Designing a nanobody against a bacterial carrier domain-containing protein

How can a binder cover a surface where oily side chains lie among both acidic and basic ones? This site on a bacterial carrier domain-containing protein poses that problem across helices and an adjoining loop. Burying nonpolar atoms generally pays, while taking water away from a charge has a cost.

Target sequence, possibly one domain of the protein: MDAPELDSYIRRKFAEHAEVPEDELFQSGVTLADVVGRSPRMTNSIDLMESFARTANSLRKDHGIRVRLPALPLDTPLTEVVALFLAECERQQPGAVA

Starting nanobody: QVQLVESGGGLAKPGGSLRLSCVATGTTGVIVLMGWYRQAPGKDRELVAEIFWTGETNYADSVKGRFTISRDDAKNAVYLQMSDLKSEDTAVYYCNIGTLDPDLDDVPREDYWGQGTRVTVSS

Modelled complex:
Amino acid sequence: MDAPELDSYIRRKFAEHAEVPEDELFQSGVTLADVVGRSPRMTNSIDLMESFARTANSLRKDHGIRVRLPALPLDTPLTEVVALFLAECERQQPGAVA
Amino acid sequence: QVQLVESGGGLAKPGGSLRLSCVATGTTGVIVLMGWYRQAPGKDRELVAEIFWTGETNYADSVKGRFTISRDDAKNAVYLQMSDLKSEDTAVYYCNIGTLDPDLDDVPREDYWGQGTRVTVSS
Repeated sequence: MDAPELDSYIRRKFAEHAEVPEDELFQSGVTLADVVGRSPRMTNSIDLMESFARTANSLRKDHGIRVRLPALPLDTPLTEVVALFLAECERQQPGAVA
Repeated sequence: QVQLVESGGGLAKPGGSLRLSCVATGTTGVIVLMGWYRQAPGKDRELVAEIFWTGETNYADSVKGRFTISRDDAKNAVYLQMSDLKSEDTAVYYCNIGTLDPDLDDVPREDYWGQGTRVTVSS
């Protein structure tokens, strides 16, 4: 699975688990705090981490990729978190790193 | 198997300080919440402080400005720096850790508790 496909997959799965439309989540300047505020199912950062954990679970089940995210403050841009996910995916796929 | 090792409790005088430590071992998944609760004799267990995986903190009103929670992610440790101690801070303090496990199909959320460390504040 190449990087554009992984990026698209990660964004789609996170949006599904967060219950926020993908096009609302991946606008410029959207932070983790904004995600918590926009999701109808989230009340705190544990709910946010649950959505990331379910995205990681989907990557493992669908592609055999195991992702671990570091602790991240709420002012982190969502796109940076997706980039961290993608970087971990690429680290685990031999021969894909340039 | 998850084990929580608490330390740092003991006897203090009013106005004194103590630092509680809790180190978690055997955890699977991701630690999303670490915290301290306390229970005084004859009272219900109450939240003292908690710290989220984002670094956000939450404090009981009775300890704001006097207690500071912190974590060391490399050690899976959580600390409670207690300053300006008062007699009403006398209690057994319990470490609490919450996890999520993305390697299991239902991504279960688990809570773990330490056995408690006693803090006594008296003249």

None of these binders was made or assayed, so all structures and binding effects are predictions. Numbering is sequential along each chain. Each candidate makes replacements in the binding loops (CDRs) of the best design so far and is compared with that design.

What happens with F52L in CDR2 and L104P in CDR3?

Result: Predicted binding is far weaker, and both are dropped. Binder Phe52 originally rests on target Ile46, and the Leu104 backbone hydrogen-bonds to target Asn57. The candidate cannot be placed reliably. Proline may distort the loop, but its effect is not isolated.

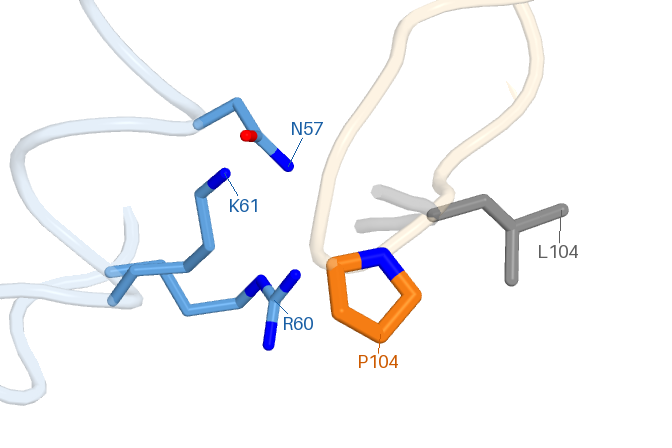
L104P laid onto the earlier pose, with the old side chain gray, the new one orange, and target Asn57, Arg60 and Lys61 blue. The close-ups each come from a single predicted structure, whose polar contacts are dashed; only those that persist from model to model count as bonds in the text.

How do F52T and the CDR3 replacement D103F fare?

Result: The pair is expected to hurt and is discarded. Binder Thr52 still touches target Ile46 and adds a hydrogen bond to target Ser45. Binder Phe103 lies against target Arg60 and Arg66, keeping the backbone bond to the former but losing aspartate's salt bridge to the latter. Either replacement could be responsible.

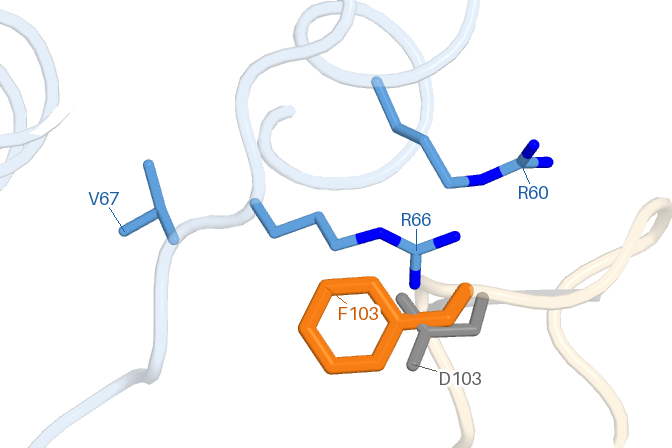
D103F with target Arg60, Arg66 and Val67.

What does D105N do in CDR3?

Result: It is computed to be unfavorable, so aspartate stays. Binder Asp105 forms a salt bridge with target Arg60 and leans on target Lys61, whereas asparagine only grazes them. Since the side chains are similar in size, the lost negative charge probably matters.

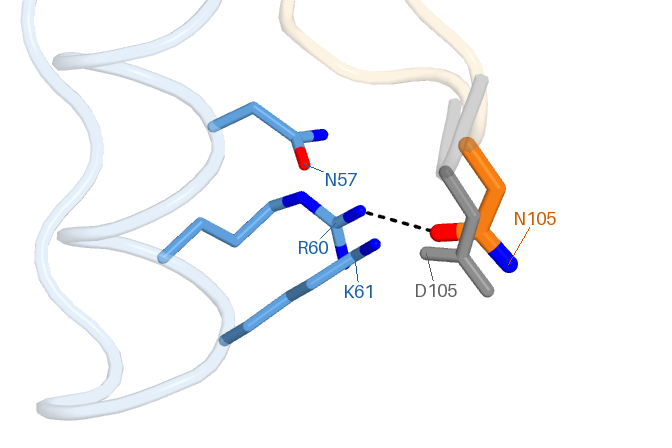
D105N with target Asn57, Arg60 and Lys61.

What follows from W53L in CDR2 with P102M in CDR3?

Result: Predicted binding is stronger, and both are carried forward. Binder Trp53 hydrogen-bonds to the target's Ser45 backbone and touches its Leu48, Met49, Phe52, Ala71 and Leu72; leucine retains only Ala71. Binder Met102 keeps proline's contacts with target Ala53 and Asn57 and also reaches target Leu69, while binder Val30 shifts from target Met49 to Leu69. Covering that leucine may outweigh the losses, though neither replacement can be credited alone.

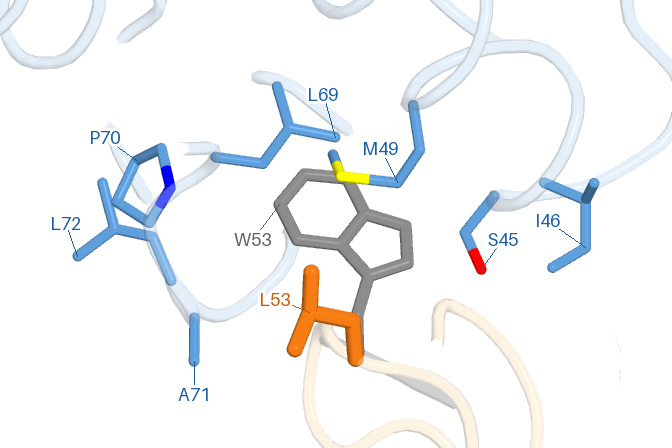
W53L with target Ser45, Ile46, Met49, Leu69, Pro70, Ala71 and Leu72.

How does L33I in CDR1 combine with L53F?

Result: The candidate is inferior by the score and is set aside. Binder residue 33 touches target Ile46 either way. Binder Phe53 extends beyond the target's Ala71 to its Met49, Leu69 and Pro70, but binder Asp103 loses its salt bridge to target Arg66. Extra bulk may disturb the fit elsewhere.

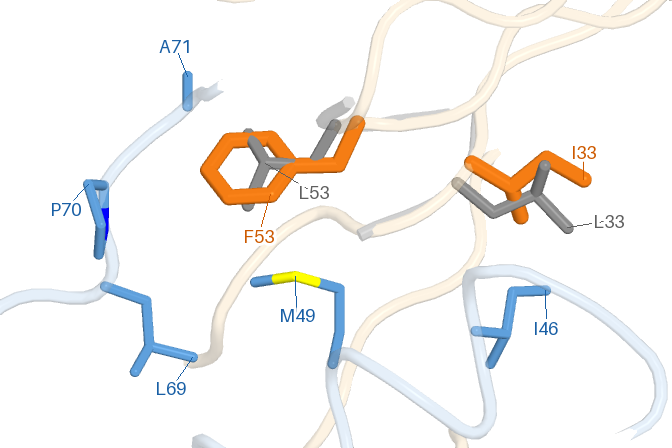
L53F and L33I with target Ile46, Met49, Leu69, Pro70 and Ala71.

What about V30W in CDR1 with D106K in CDR3?

Result: Together they are expected to hurt, and neither is kept. Binder Trp30 adds the target's Met49, Phe52 and Ala53 to valine's Leu69 contact, while binder Met102 loses that leucine. Binder Lys106 gives up the backbone hydrogen bond to target Arg54. Crowding or charge repulsion could be the cause.

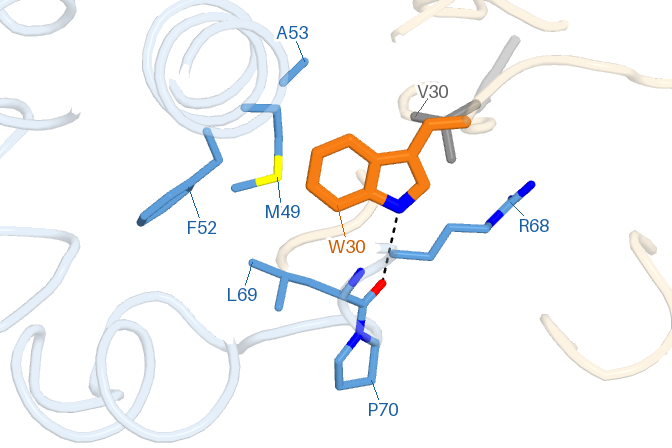
V30W with target Met49, Phe52, Ala53, Arg68, Leu69 and Pro70.

What is the effect of M102L with D105E?

Result: Predicted binding weakens, so both are dropped. Binder Leu102 keeps methionine's partners. Binder Glu105 forms a salt bridge with target Lys61, which Asp105 only brushes in this design. The contacts do not explain the decline.

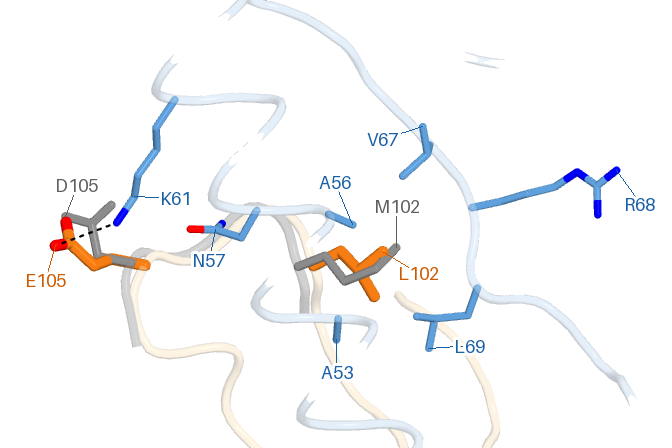
M102L and D105E with target Ala53, Asn57, Lys61 and Leu69.

How does D106Q fare alone?

Result: It is computed to be unfavorable and is discarded. The binder's backbone bond to target Arg54 survives, so no lost contact accounts for this. Aspartate's charge may suit the nearby arginine, which would also fit the candidate containing D106K.

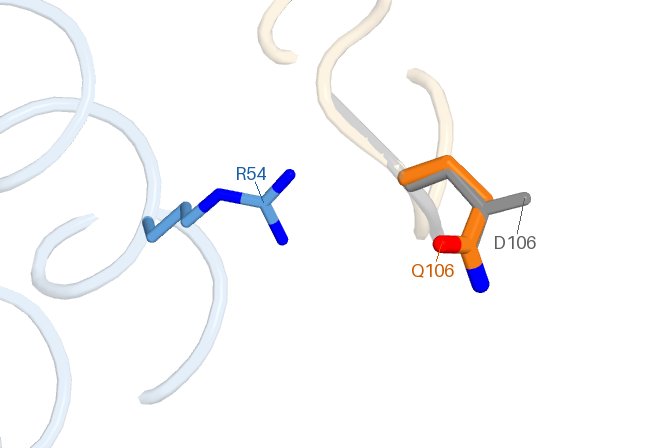
D106Q with target Arg54.

What do F52W and L104I bring?

Result: By the score the pair is inferior, and it is not retained. Binder Trp52 meets the target's Asn44, Ser45 and Ile46, as phenylalanine does here, and binder Ile104 preserves the backbone bond to target Asn57. These unchanged partners leave the outcome unexplained.

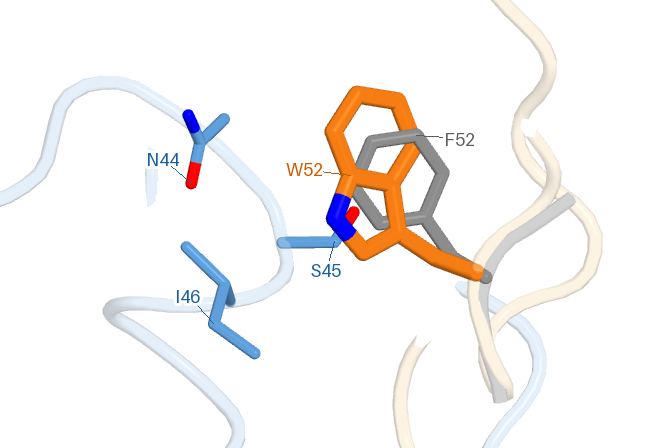
F52W with target Asn44, Ser45 and Ile46.

What happens with D103G?

Result: Predicted binding is about the same, and aspartate stays. Glycine gives up binder Asp103's salt bridges to target Arg60 and Arg66, along with its backbone hydrogen bond. Such pairings may yield little net gain because water also stabilizes the separated charges.

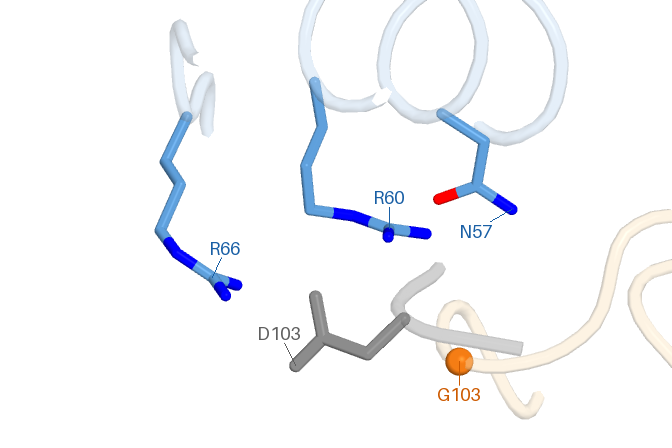
D103G with target Asn57, Arg60 and Arg66.

What does L100I do in CDR3?

Result: It is expected to help and joins the best design so far. Both side chains lie against target Met49 and Glu50, so the partners offer no explanation. Isoleucine branches closer to the backbone, which might improve the fit or steady the loop.

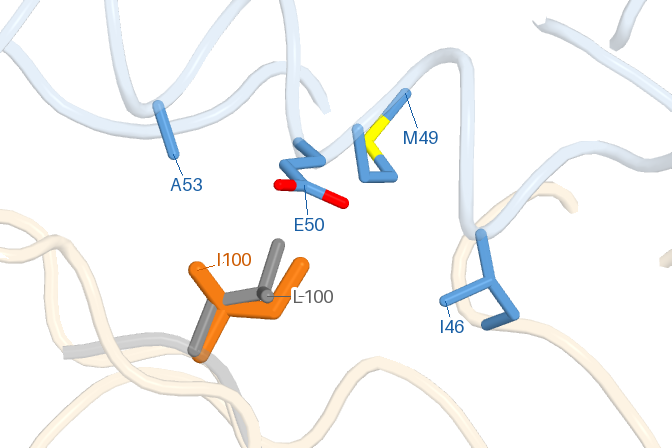
L100I with target Ile46, Met49, Glu50 and Ala53.

How does I100L fare alongside M102I?

Result: The pair is computed to be strongly unfavorable and is dropped. Binder Leu100 keeps the same partners but undoes the preceding gain. Binder Met102 here reaches the target's Ala53, Ala56, Arg68 and Leu69, of which isoleucine touches only Ala53. That shorter reach probably adds to the loss.

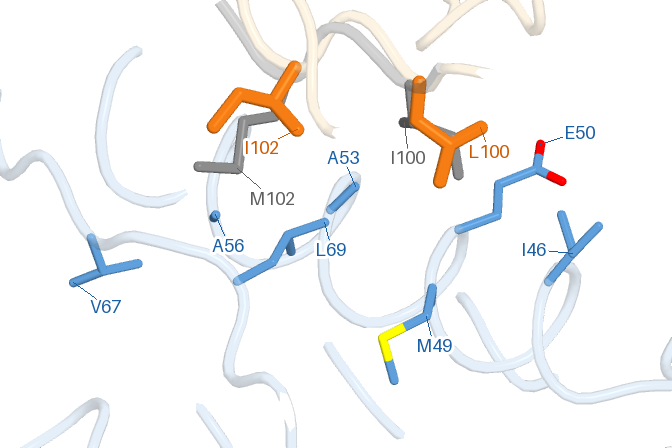
M102I and I100L with target Met49, Glu50, Ala53, Ala56 and Leu69.

What comes of V30T with the CDR2 replacement G55R?

Result: This candidate is superior by the score, and both replacements are kept. Binder Thr30 rests on target Leu69 like the similarly shaped valine, and binder residue 55 has no lasting target contact before or after. The contacts reveal neither the reason nor which replacement matters.

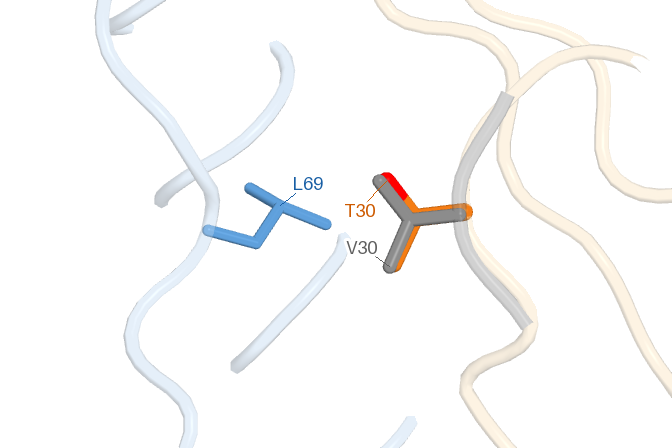
V30T with target Leu69.

What about F52Y with the CDR3 replacement R109E?

Result: Predicted binding is weaker, and neither is adopted. Binder Tyr52 still meets target Ile46. Binder Arg109 lies against the target's Ile46 and forms salt bridges with its Asp47 and Glu50, whereas glutamate puts a like charge beside Glu50. Repulsion is plausible, though tyrosine's share is unknown.

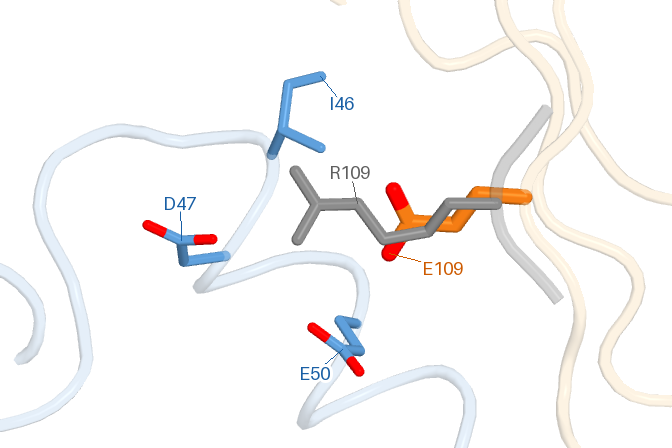
R109E with target Ile46, Asp47 and Glu50.

What does R109Y do alone?

Result: It is expected to hurt greatly, so arginine stays. Tyrosine maintains contact with target Ile46 but cannot form the salt bridges to target Asp47 and Glu50. This suggests that positive charge is important beside the acidic patch.

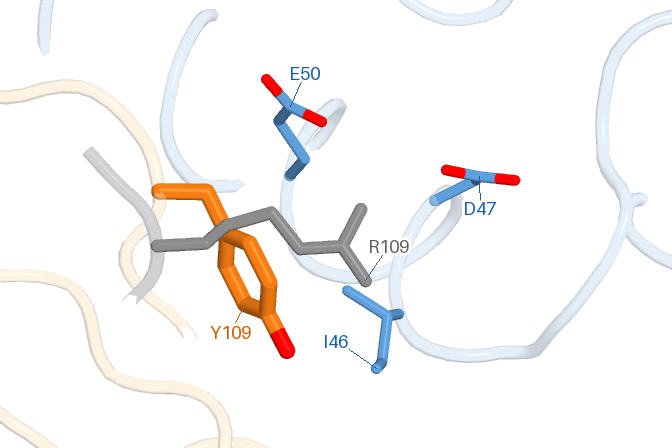
R109Y with target Ile46, Asp47 and Glu50.

How does V32D fare in CDR1?

Result: Predicted binding is much weaker, and valine is retained. Binder Val32 sits against target Ile46 and Met49; with aspartate, no dependable binding arrangement emerges. Burying a charge against these nonpolar side chains is probably costly.

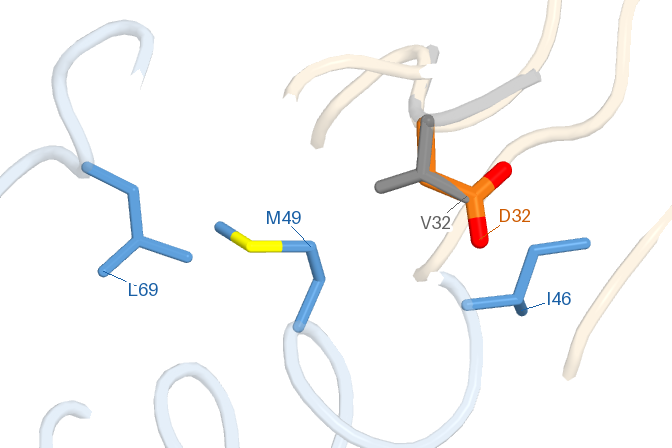
V32D with target Ile46, Met49 and Leu69.

What is the effect of D103N?

Result: It is computed to be roughly neutral and is not adopted. Binder Asn103 keeps the backbone bond to target Arg60 and trades the salt bridges for a hydrogen bond to target Arg66. As with glycine, the charge appears dispensable.

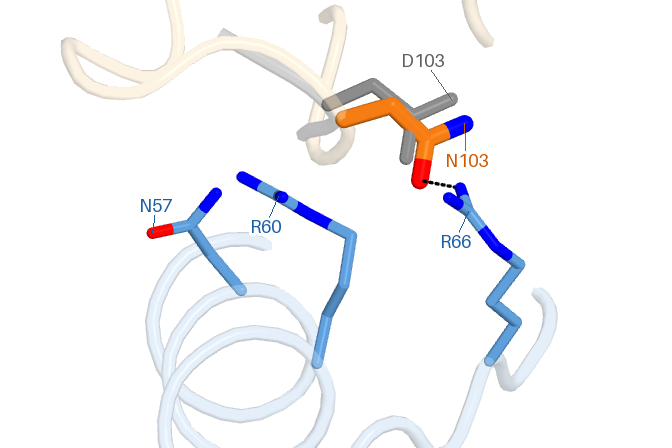
D103N with target Asn57, Arg60 and Arg66.

What happens with L104D?

Result: Predicted binding is essentially unchanged, and leucine stays. Either binder residue hydrogen-bonds to target Asn57 through its backbone, which may explain why such different side chains are tolerated.

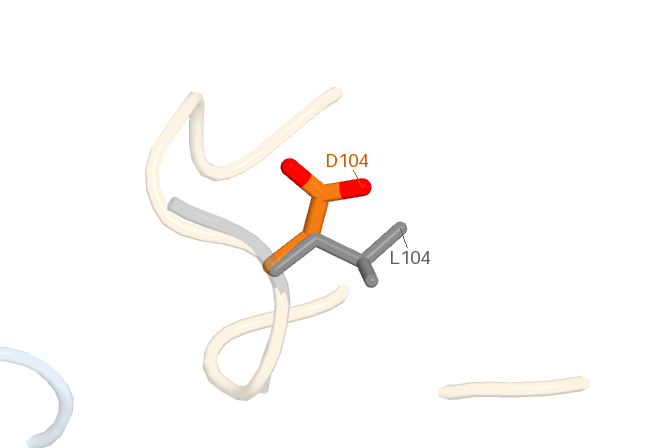
L104D, with no target residue close enough to draw.

The best design overall carries V30T, W53L, G55R, L100I and P102M. It is far superior to the start by the score, and its interface is predicted with confidence.

Final sequence: QVQLVESGGGLAKPGGSLRLSCVATGTTGTIVLMGWYRQAPGKDRELVAEIFLTRETNYADSVKGRFTISRDDAKNAVYLQMSDLKSEDTAVYYCNIGTIDMDLDDVPREDYWGQGTRVTVSS

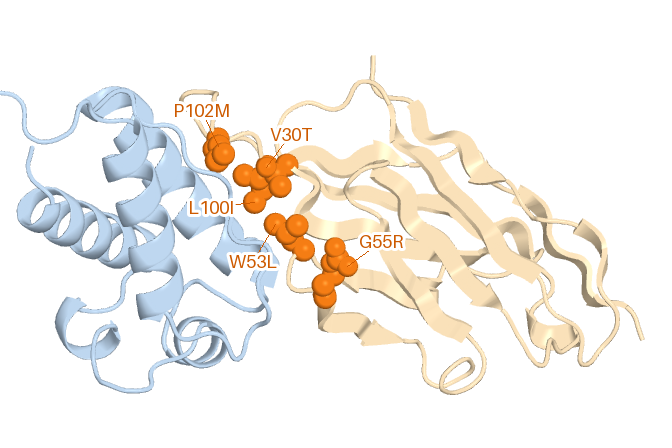
The final complex, with the target pale blue, the binder pale orange and side chains that differ from the start as orange spheres.

What does this target want from a binder? The predictions favor nonpolar cover for the target's Ile46 and Met49, supplied by the binder's Val32, Phe52 and Ile100, with a positive binder Arg109 facing target Asp47 and Glu50. Toward target Leu69 and Ala71, they favor the binder's modest Thr30 and Leu53 and its long, flexible Met102, although each of these arrives as part of a pair.

The CDR3 backbone supplies hydrogen bonds to the target's Arg54, Asn57 and Arg60. Beside this basic stretch, the predictions prefer aspartate to the neutral amides tried at binder positions 105 and 106, while 103 tolerates glycine or asparagine and 104 accepts aspartate. They argue against an acid at binder position 32 and against losing the positive charge at 109. Less certainly, since the evidence comes from pairs, they disfavor large aromatics at 30 and 53, branched residues at 102 and proline at 104.